The target is an SgcJ/EcaC family oxidoreductase from Sphingomonadales. The site combines part of a helix with nearby strands and loops, and the binder is a nanobody (VHH).

Target sequence: MGEHAAMLERYIAAFNAGDTAGYAACYAPDVVLVNGAGQELAGPEAITRFYAGLRGQVARELVVEGVVEGENCIAAALRSTFEALADGVTVGSVVLDRGDRFHLRSMALYEIERGLFKRINATSLERTVVRRGEG

Starting nanobody: QVQLVESGGGLVRPGGSLRLSCAASGSISNFILMGWYRQAPGKQRELVARIQLDGITKYADSVKGRFTISRDNAKNAVYLQMNSLKPEDTAVYYCNAKGDFGRGQAYWGQGTQVTVSS

Structure prediction before any mutation:
Amino acid sequence: MGEHAAMLERYIAAFNAGDTAGYAACYAPDVVLVNGAGQELAGPEAITRFYAGLRGQVARELVVEGVVEGENCIAAALRSTFEALADGVTVGSVVLDRGDRFHLRSMALYEIERGLFKRINATSLERTVVRRGEG
Amino acid sequence: QVQLVESGGGLVRPGGSLRLSCAASGSISNFILMGWYRQAPGKQRELVARIQLDGITKYADSVKGRFTISRDNAKNAVYLQMNSLKPEDTAVYYCNAKGDFGRGQAYWGQGTQVTVSS
Repeated sequence: MGEHAAMLERYIAAFNAGDTAGYAACYAPDVVLVNGAGQELAGPEAITRFYAGLRGQVARELVVEGVVEGENCIAAALRSTFEALADGVTVGSVVLDRGDRFHLRSMALYEIERGLFKRINATSLERTVVRRGEG
Repeated sequence: QVQLVESGGGLVRPGGSLRLSCAASGSISNFILMGWYRQAPGKQRELVARIQLDGITKYADSVKGRFTISRDNAKNAVYLQMNSLKPEDTAVYYCNAKGDFGRGQAYWGQGTQVTVSS
């Protein structure tokens, strides 16, 4: 286990804890995040604003299922779980109503420069919507 | 500076029909979810009908079979065909649009009055 895996662990823990300052401290000033829906978020403020917009509308948890560490990067297999806290919540192209759940499996490549994330590139592998009362 | 402009409201007799239109301006991309809400005096605003970008619809039970929602993605517009109108359909109807969650908030029109009266 290398220093990139430890960095990712801290980042994910802060993210799951809602610690915006904590996870944003991992970003380079010129970081770019491309999410699985193809949205480009340039700079730490754009990224934190995006996730702040989810607060109060979904309960979200991010789990690392596996990693491959490179010299200046780390790739991760990720599972995200969203639960809608309101009706008509949009998450990417998906519409959820209160109590609906959305499960997303994805891969992300985190490029690291001077101990900070310089680029995060994610892609979706599998999406599952579970409507309230269906399982 | 997204703006939603409703049209098509008015006074109609019970059993009549109206078609509401709502066009969005100032948006670069199509909305994920568009729809119509209504509010009668002394009541809370309620969902009437909504339509997703992929065409999936949802209707309030009180309007099923009488109202039809549709959208024109090329015009960034949403429509509500209201047939077999009843006095209890009398309300201000509001257009609503939502983009991807990360792009922010719901947008609302100013509302258009629909009155169903003898």

Every structure and every shift in binding described here is computed, and none has been checked by experiment. Numbering runs sequentially along each chain and follows no antibody scheme. Each round is compared with the working design, meaning the best one so far.

With Gly99Asn in the binder's CDR3, binding is predicted to stay about level. Both residues hydrogen-bond to target Thr90 through their backbone, so the added amide side chain seems to contribute little. The working design keeps Gly99.

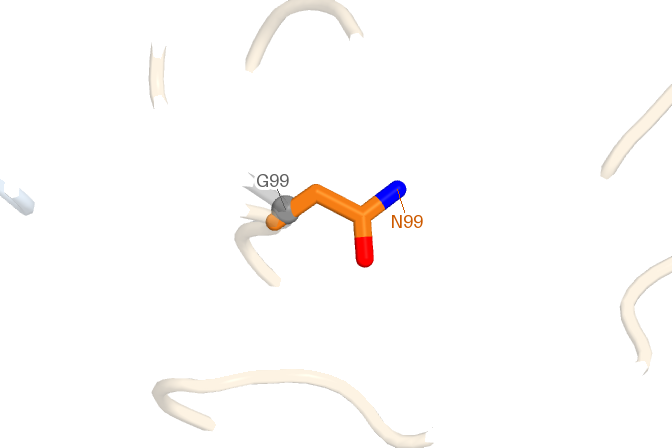
Gly99Asn, with the old side chain gray and the new one orange; target residues, blue in these close-ups, are too distant to be drawn here. The close-ups each come from a single predicted structure, whose polar contacts are dashed; the text follows the consensus of the predictions, so the two can differ.

Lys58Glu in CDR2 is expected to weaken the complex greatly. The lysine forms a salt bridge with target Asp97, whereas the variant cannot be placed reliably on the target. Glutamate would remove that attraction and bring two negative charges together, a plausible cause. Lys58 stays.

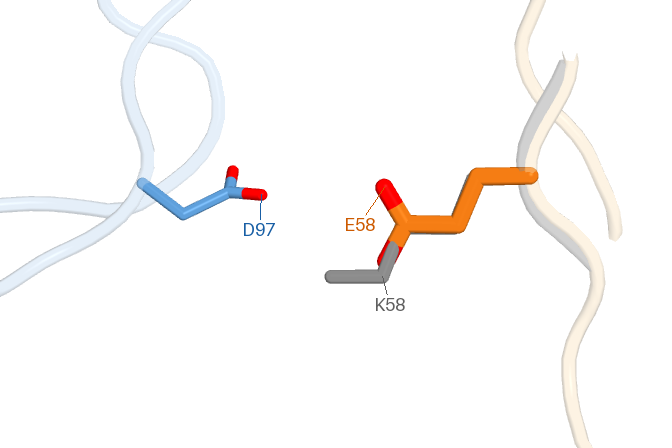
Lys58Glu beside target Asp97, with the variant laid onto the earlier design's pose.

The Leu33Val variant is predicted to bind less tightly than the working design. In CDR1, Leu33 rests against target Gly88 and Val95, and with valine no dependable binding arrangement emerges. Valine is still hydrophobic, but it is shorter and may not reach across this patch. The change is dropped.

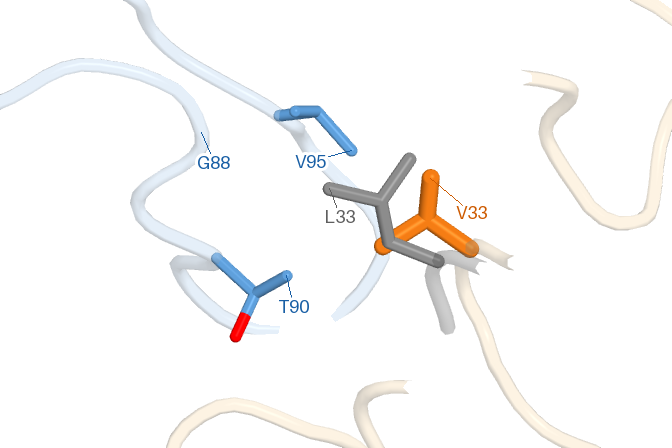
Leu33Val with target Gly88, Thr90 and Val95.

As for Lys58Ser, modelled binding suffers badly. Serine cannot form the salt bridge to target Asp97, and the binder's placement again becomes uncertain. Since a neutral residue also does poorly, repulsion is unlikely to be the whole story for glutamate. The long, positively charged side chain itself appears to matter, and it is kept.

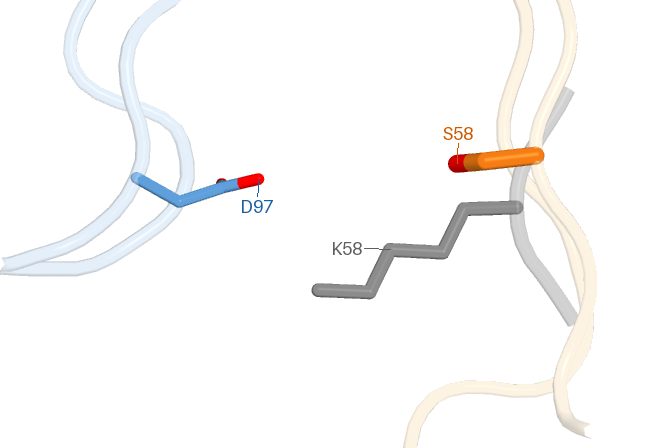
Lys58Ser with target Asp97.

Pairing Leu33Tyr with Phe101Asn gives a predicted loss of affinity. Before the changes, binder Leu33 touches target Gly88 and Val95, while Phe101 in CDR3 lies against target Gly53, Leu54 and Gln57 and makes a backbone hydrogen bond to Thr90. The variant yields no trustworthy complex. Extra bulk at 33 or lost hydrophobic surface at 101 could be responsible, but this round cannot separate them. Neither change is adopted.

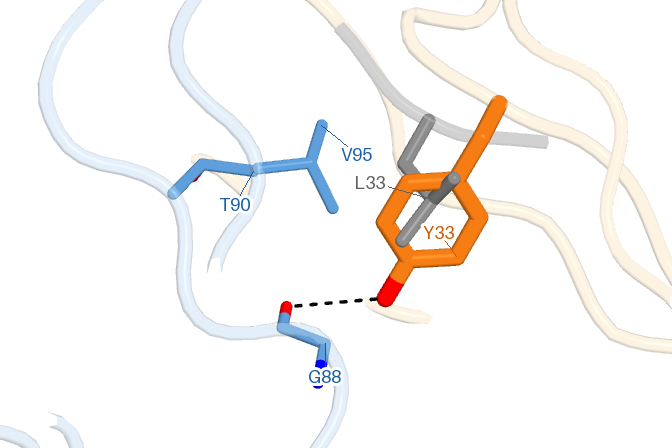
Leu33Tyr, one of the paired changes, with target Gly88, Thr90 and Val95.

If Lys98His is introduced in CDR3, binding is expected to go down. Lys98 hydrogen-bonds to the backbone of target Gly88, and the histidine variant has no well-defined position on the target. A shorter, stiffer, mostly neutral side chain may be unable to make that bond. Lys98 remains.

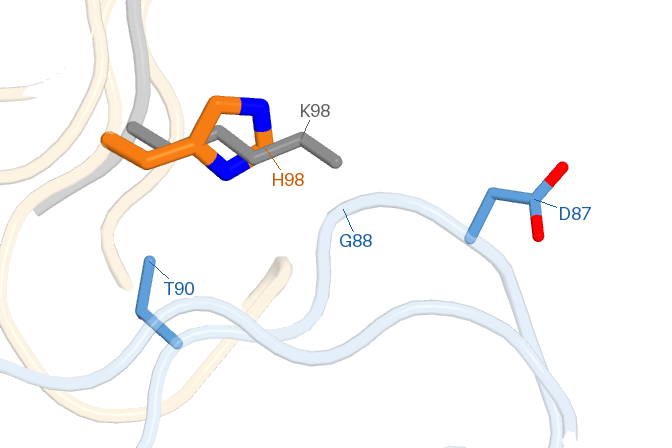
Lys98His with target Asp87, Gly88 and Thr90.

Gly102Phe in CDR3 is predicted to strengthen the complex. The glycine only grazes target Phe50, while the new ring nestles against Phe50, Leu54, Phe82 and Val91. Next door, binder Phe101 also gains contact with target Val58. The likely explanation is that the ring buries a hydrophobic pocket that glycine, having no side chain, leaves unfilled. Gly102Phe joins the working design.

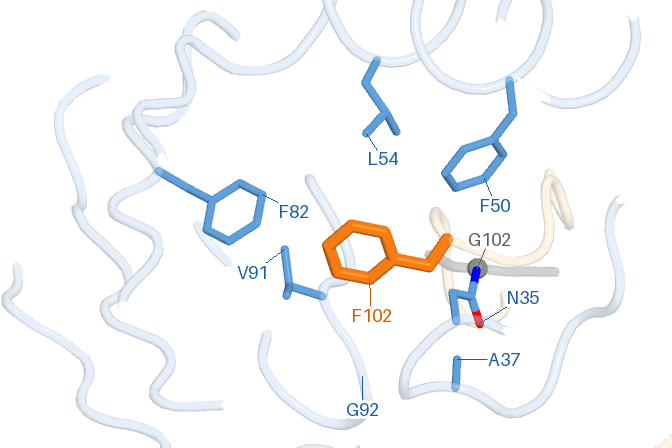
Gly102Phe among target Phe50, Leu54, Phe82 and Val91, with the old binder laid onto the new pose.

The Ile32Tyr variant is expected to bind far less tightly than this updated design. Ile32 in CDR1 sits against target Thr90 and Ser93, and with tyrosine there is no convincing fit. A large, rigid ring probably lacks room so close to the target's chain. The change is discarded.

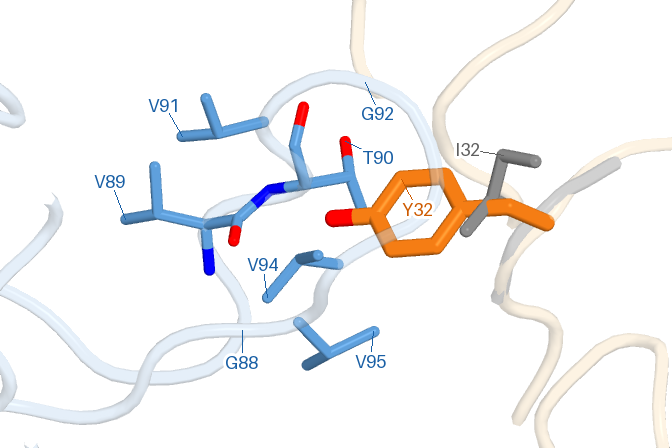
Ile32Tyr near target Gly88 through Gly92, Val94 and Val95, with the variant laid onto the earlier design's pose.

In the case of Ile32Val, computed binding is essentially unaffected. Valine keeps the contacts with target Thr90 and Ser93, suggesting that isoleucine's extra carbon adds little. With no clear gain, the working design retains Ile32.

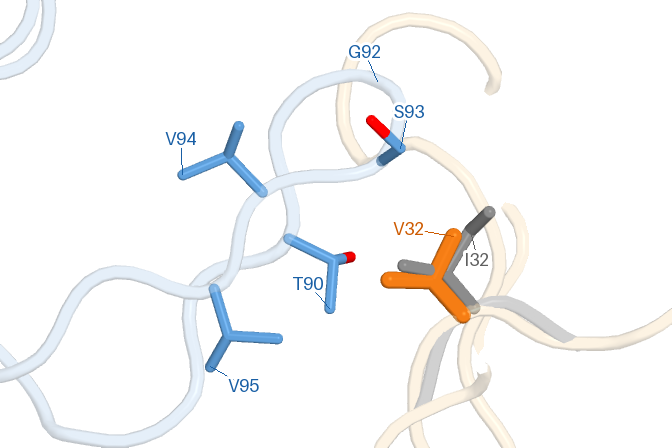
Ile32Val with target Thr90 and Gly92 through Val95.

Combining Ile32Ala with Gln52Glu brings a predicted gain in affinity. Binder Ala32 still touches target Thr90 and Ser93, and Glu52 in CDR2 leans on target Val95 just as glutamine does. The contacts therefore don't explain the gain. A smaller side chain or an added negative charge might help, but neither change is tested alone, so both go forward with the credit undivided.

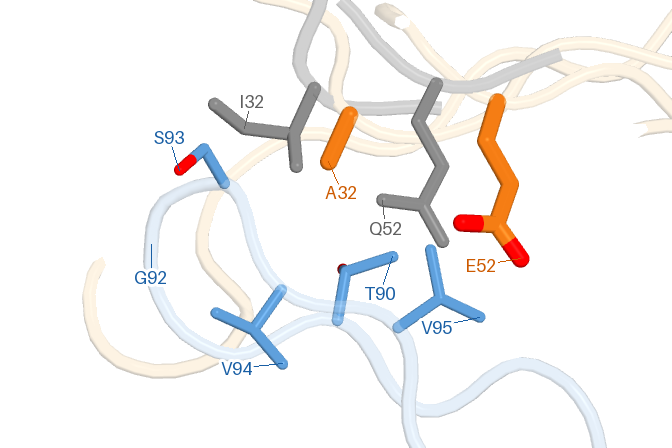
Ile32Ala and Gln52Glu with target Thr90 and Gly92 through Val95.

If Phe101Tyr is applied, predicted binding falls. In the current working design, Phe101 contacts target Leu54, Val58, Val89 and Val91, and its backbone hydrogen-bonds to that of Thr90. Tyrosine keeps the bond and most of the packing, trading Val89 for Phe82. The salt bridge from binder Lys58 to target Asp97, which comes and goes between models, also reappears. The loss may reflect the cost of putting a hydroxyl among hydrophobic side chains, and the change is not kept.

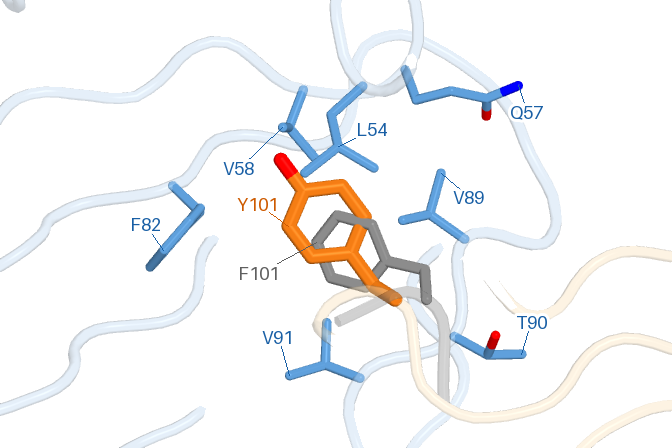
Phe101Tyr with target Leu54, Val58, Phe82 and Val89 through Val91.

With Gly99Gln, the modelled complex weakens. The backbone hydrogen bond to target Thr90 survives, and binder Asp100 and Phe101 even pick up contacts with target Val91 and Phe82, respectively. Nothing in these contacts accounts for the drop, or for why glutamine fares worse than asparagine. Gly99 stays.

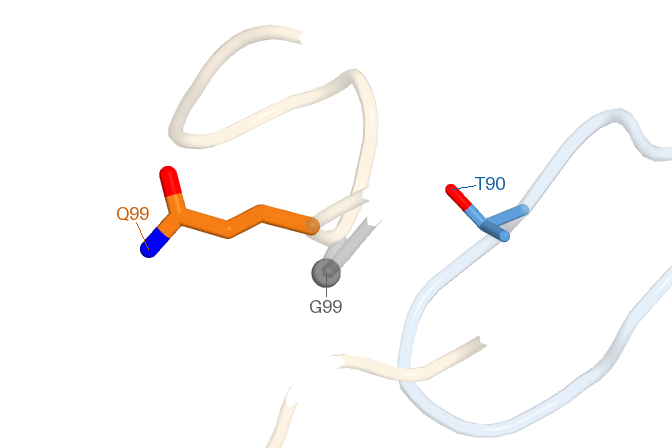
Gly99Gln with target Thr90.

The Phe101Leu variant is predicted to bind more tightly than the working design. Leucine preserves the backbone bond to target Thr90 and the packing against Leu54 and Val58, giving up Val89 and Val91 while reaching Gln57. Binder Phe102 also regains a contact with target Leu54 that had lapsed in the working design. A smaller hydrophobic residue may share the pocket more comfortably with that neighboring ring. Leu101 is carried forward.

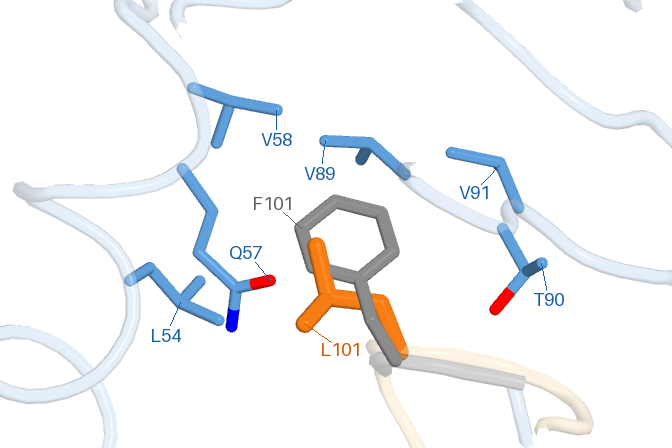
Phe101Leu with target Leu54, Gln57, Val58 and Val89 through Val91.

As for Arg103Pro in CDR3, computed binding suffers severely. Arginine touches target Ala37 and hydrogen-bonds to its backbone, whereas proline ends up against target Phe50 and Leu54. Binder Leu101 leaves target Leu54 and Gln57 for Gln39, binder Asp100 loses its bond to target Gly92, and binder Gly104 gains a backbone bond to target Thr90. Proline's constrained backbone seems to reposition the whole loop, and the new contacts do not compensate. Arg103 is retained.

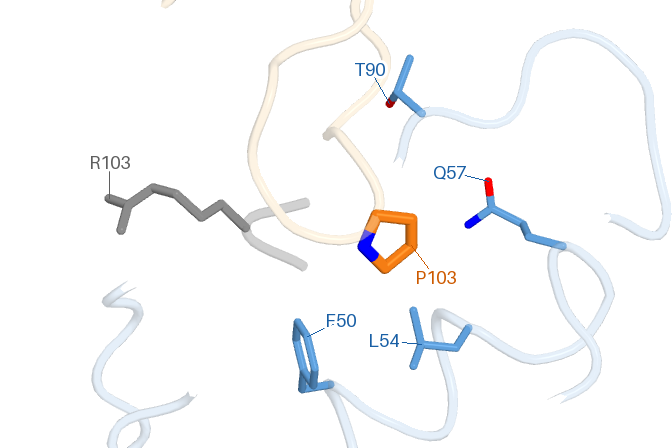
Arg103Pro with target Phe50, Leu54, Gln57 and Thr90, the old binder laid onto the new pose.

Asp100Gln gives a large predicted loss of affinity. In CDR3, Asp100 lies against target Gly92 and hydrogen-bonds to its backbone, while the variant cannot be positioned with confidence. Glutamine is longer and uncharged, so the interaction may depend on aspartate's reach, its charge or both. Asp100 stays.

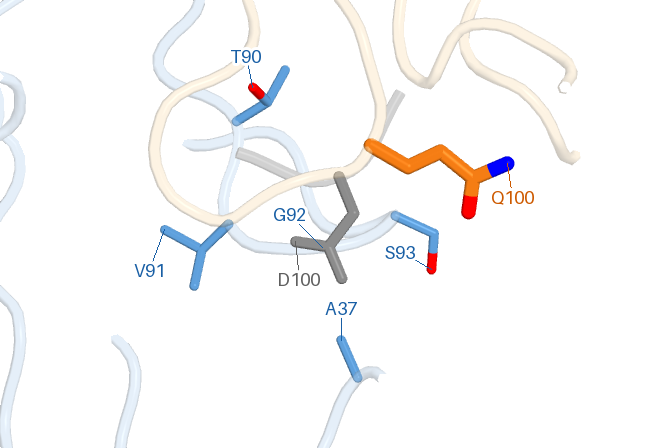
Asp100Gln with target Ala37 and Thr90 through Ser93.

If Leu101Pro is introduced, binding is expected to fall steeply. Leucine contacts target Leu54, Gln57 and Val58 and pairs backbone to backbone with Thr90, but proline produces no reliable complex. It lacks a backbone NH and restricts the chain's shape, either of which could disrupt that pairing. The change is rejected.

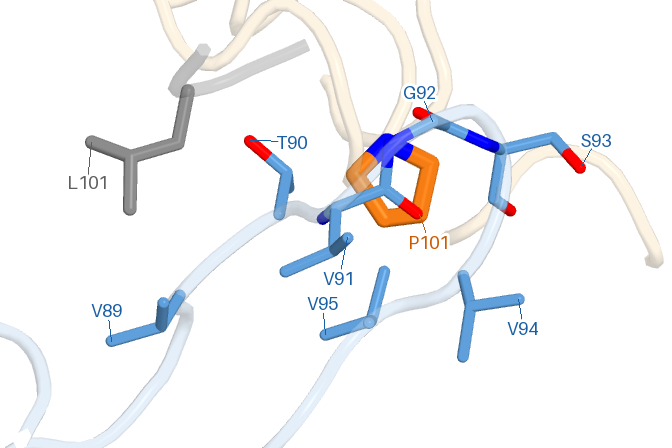
Leu101Pro along target Val89 through Val95, with the variant laid onto the earlier design's pose.

The best design overall carries Ile32Ala, Gln52Glu, Phe101Leu and Gly102Phe. It is predicted to bind far better than the starting nanobody, though confidence in its modelled interface is only moderate.

Final nanobody: QVQLVESGGGLVRPGGSLRLSCAASGSISNFALMGWYRQAPGKQRELVARIELDGITKYADSVKGRFTISRDNAKNAVYLQMNSLKPEDTAVYYCNAKGDLFRGQAYWGQGTQVTVSS

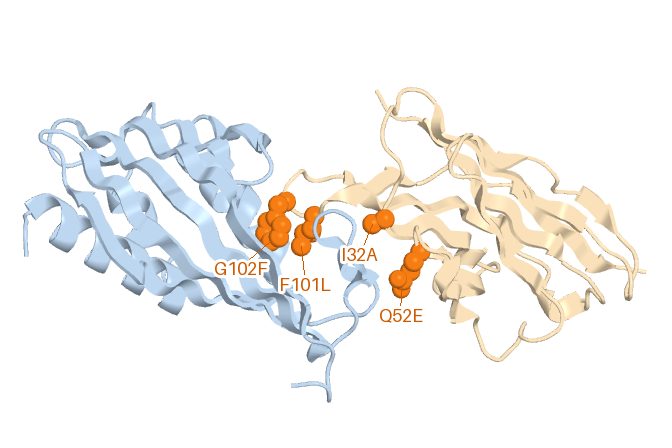
The final complex, with the target pale blue, the binder pale orange and the side chains that differ from the start as orange spheres.

For this target, the predictions favor a CDR3 that fills the hydrophobic pocket while hydrogen-bonding to the chain beside it. Binder Phe102 meets target Phe50, Leu54, Phe82 and Val91, and alongside it leucine suits position 101 better than phenylalanine or tyrosine. The backbones of binder residues 99 and 101 hold target Thr90, and that of 102 holds Asn35. Binder Lys98, Asp100 and Arg103 bond to the target's backbone at Gly88, Gly92 and Ala37, respectively.

Outside CDR3, the models favor positive charge facing target Asp97, supplied by binder Lys58 and by Arg50, which is never varied. They also prefer leucine to valine at binder position 33, and a small or medium aliphatic residue at 32, with Ala32 and Glu52 supported only as a pair. On the binder, they argue against removing the charge at 58, tyrosine at 32 or 101, histidine at 98, glutamine at 99 or 100, and proline at 101 or 103.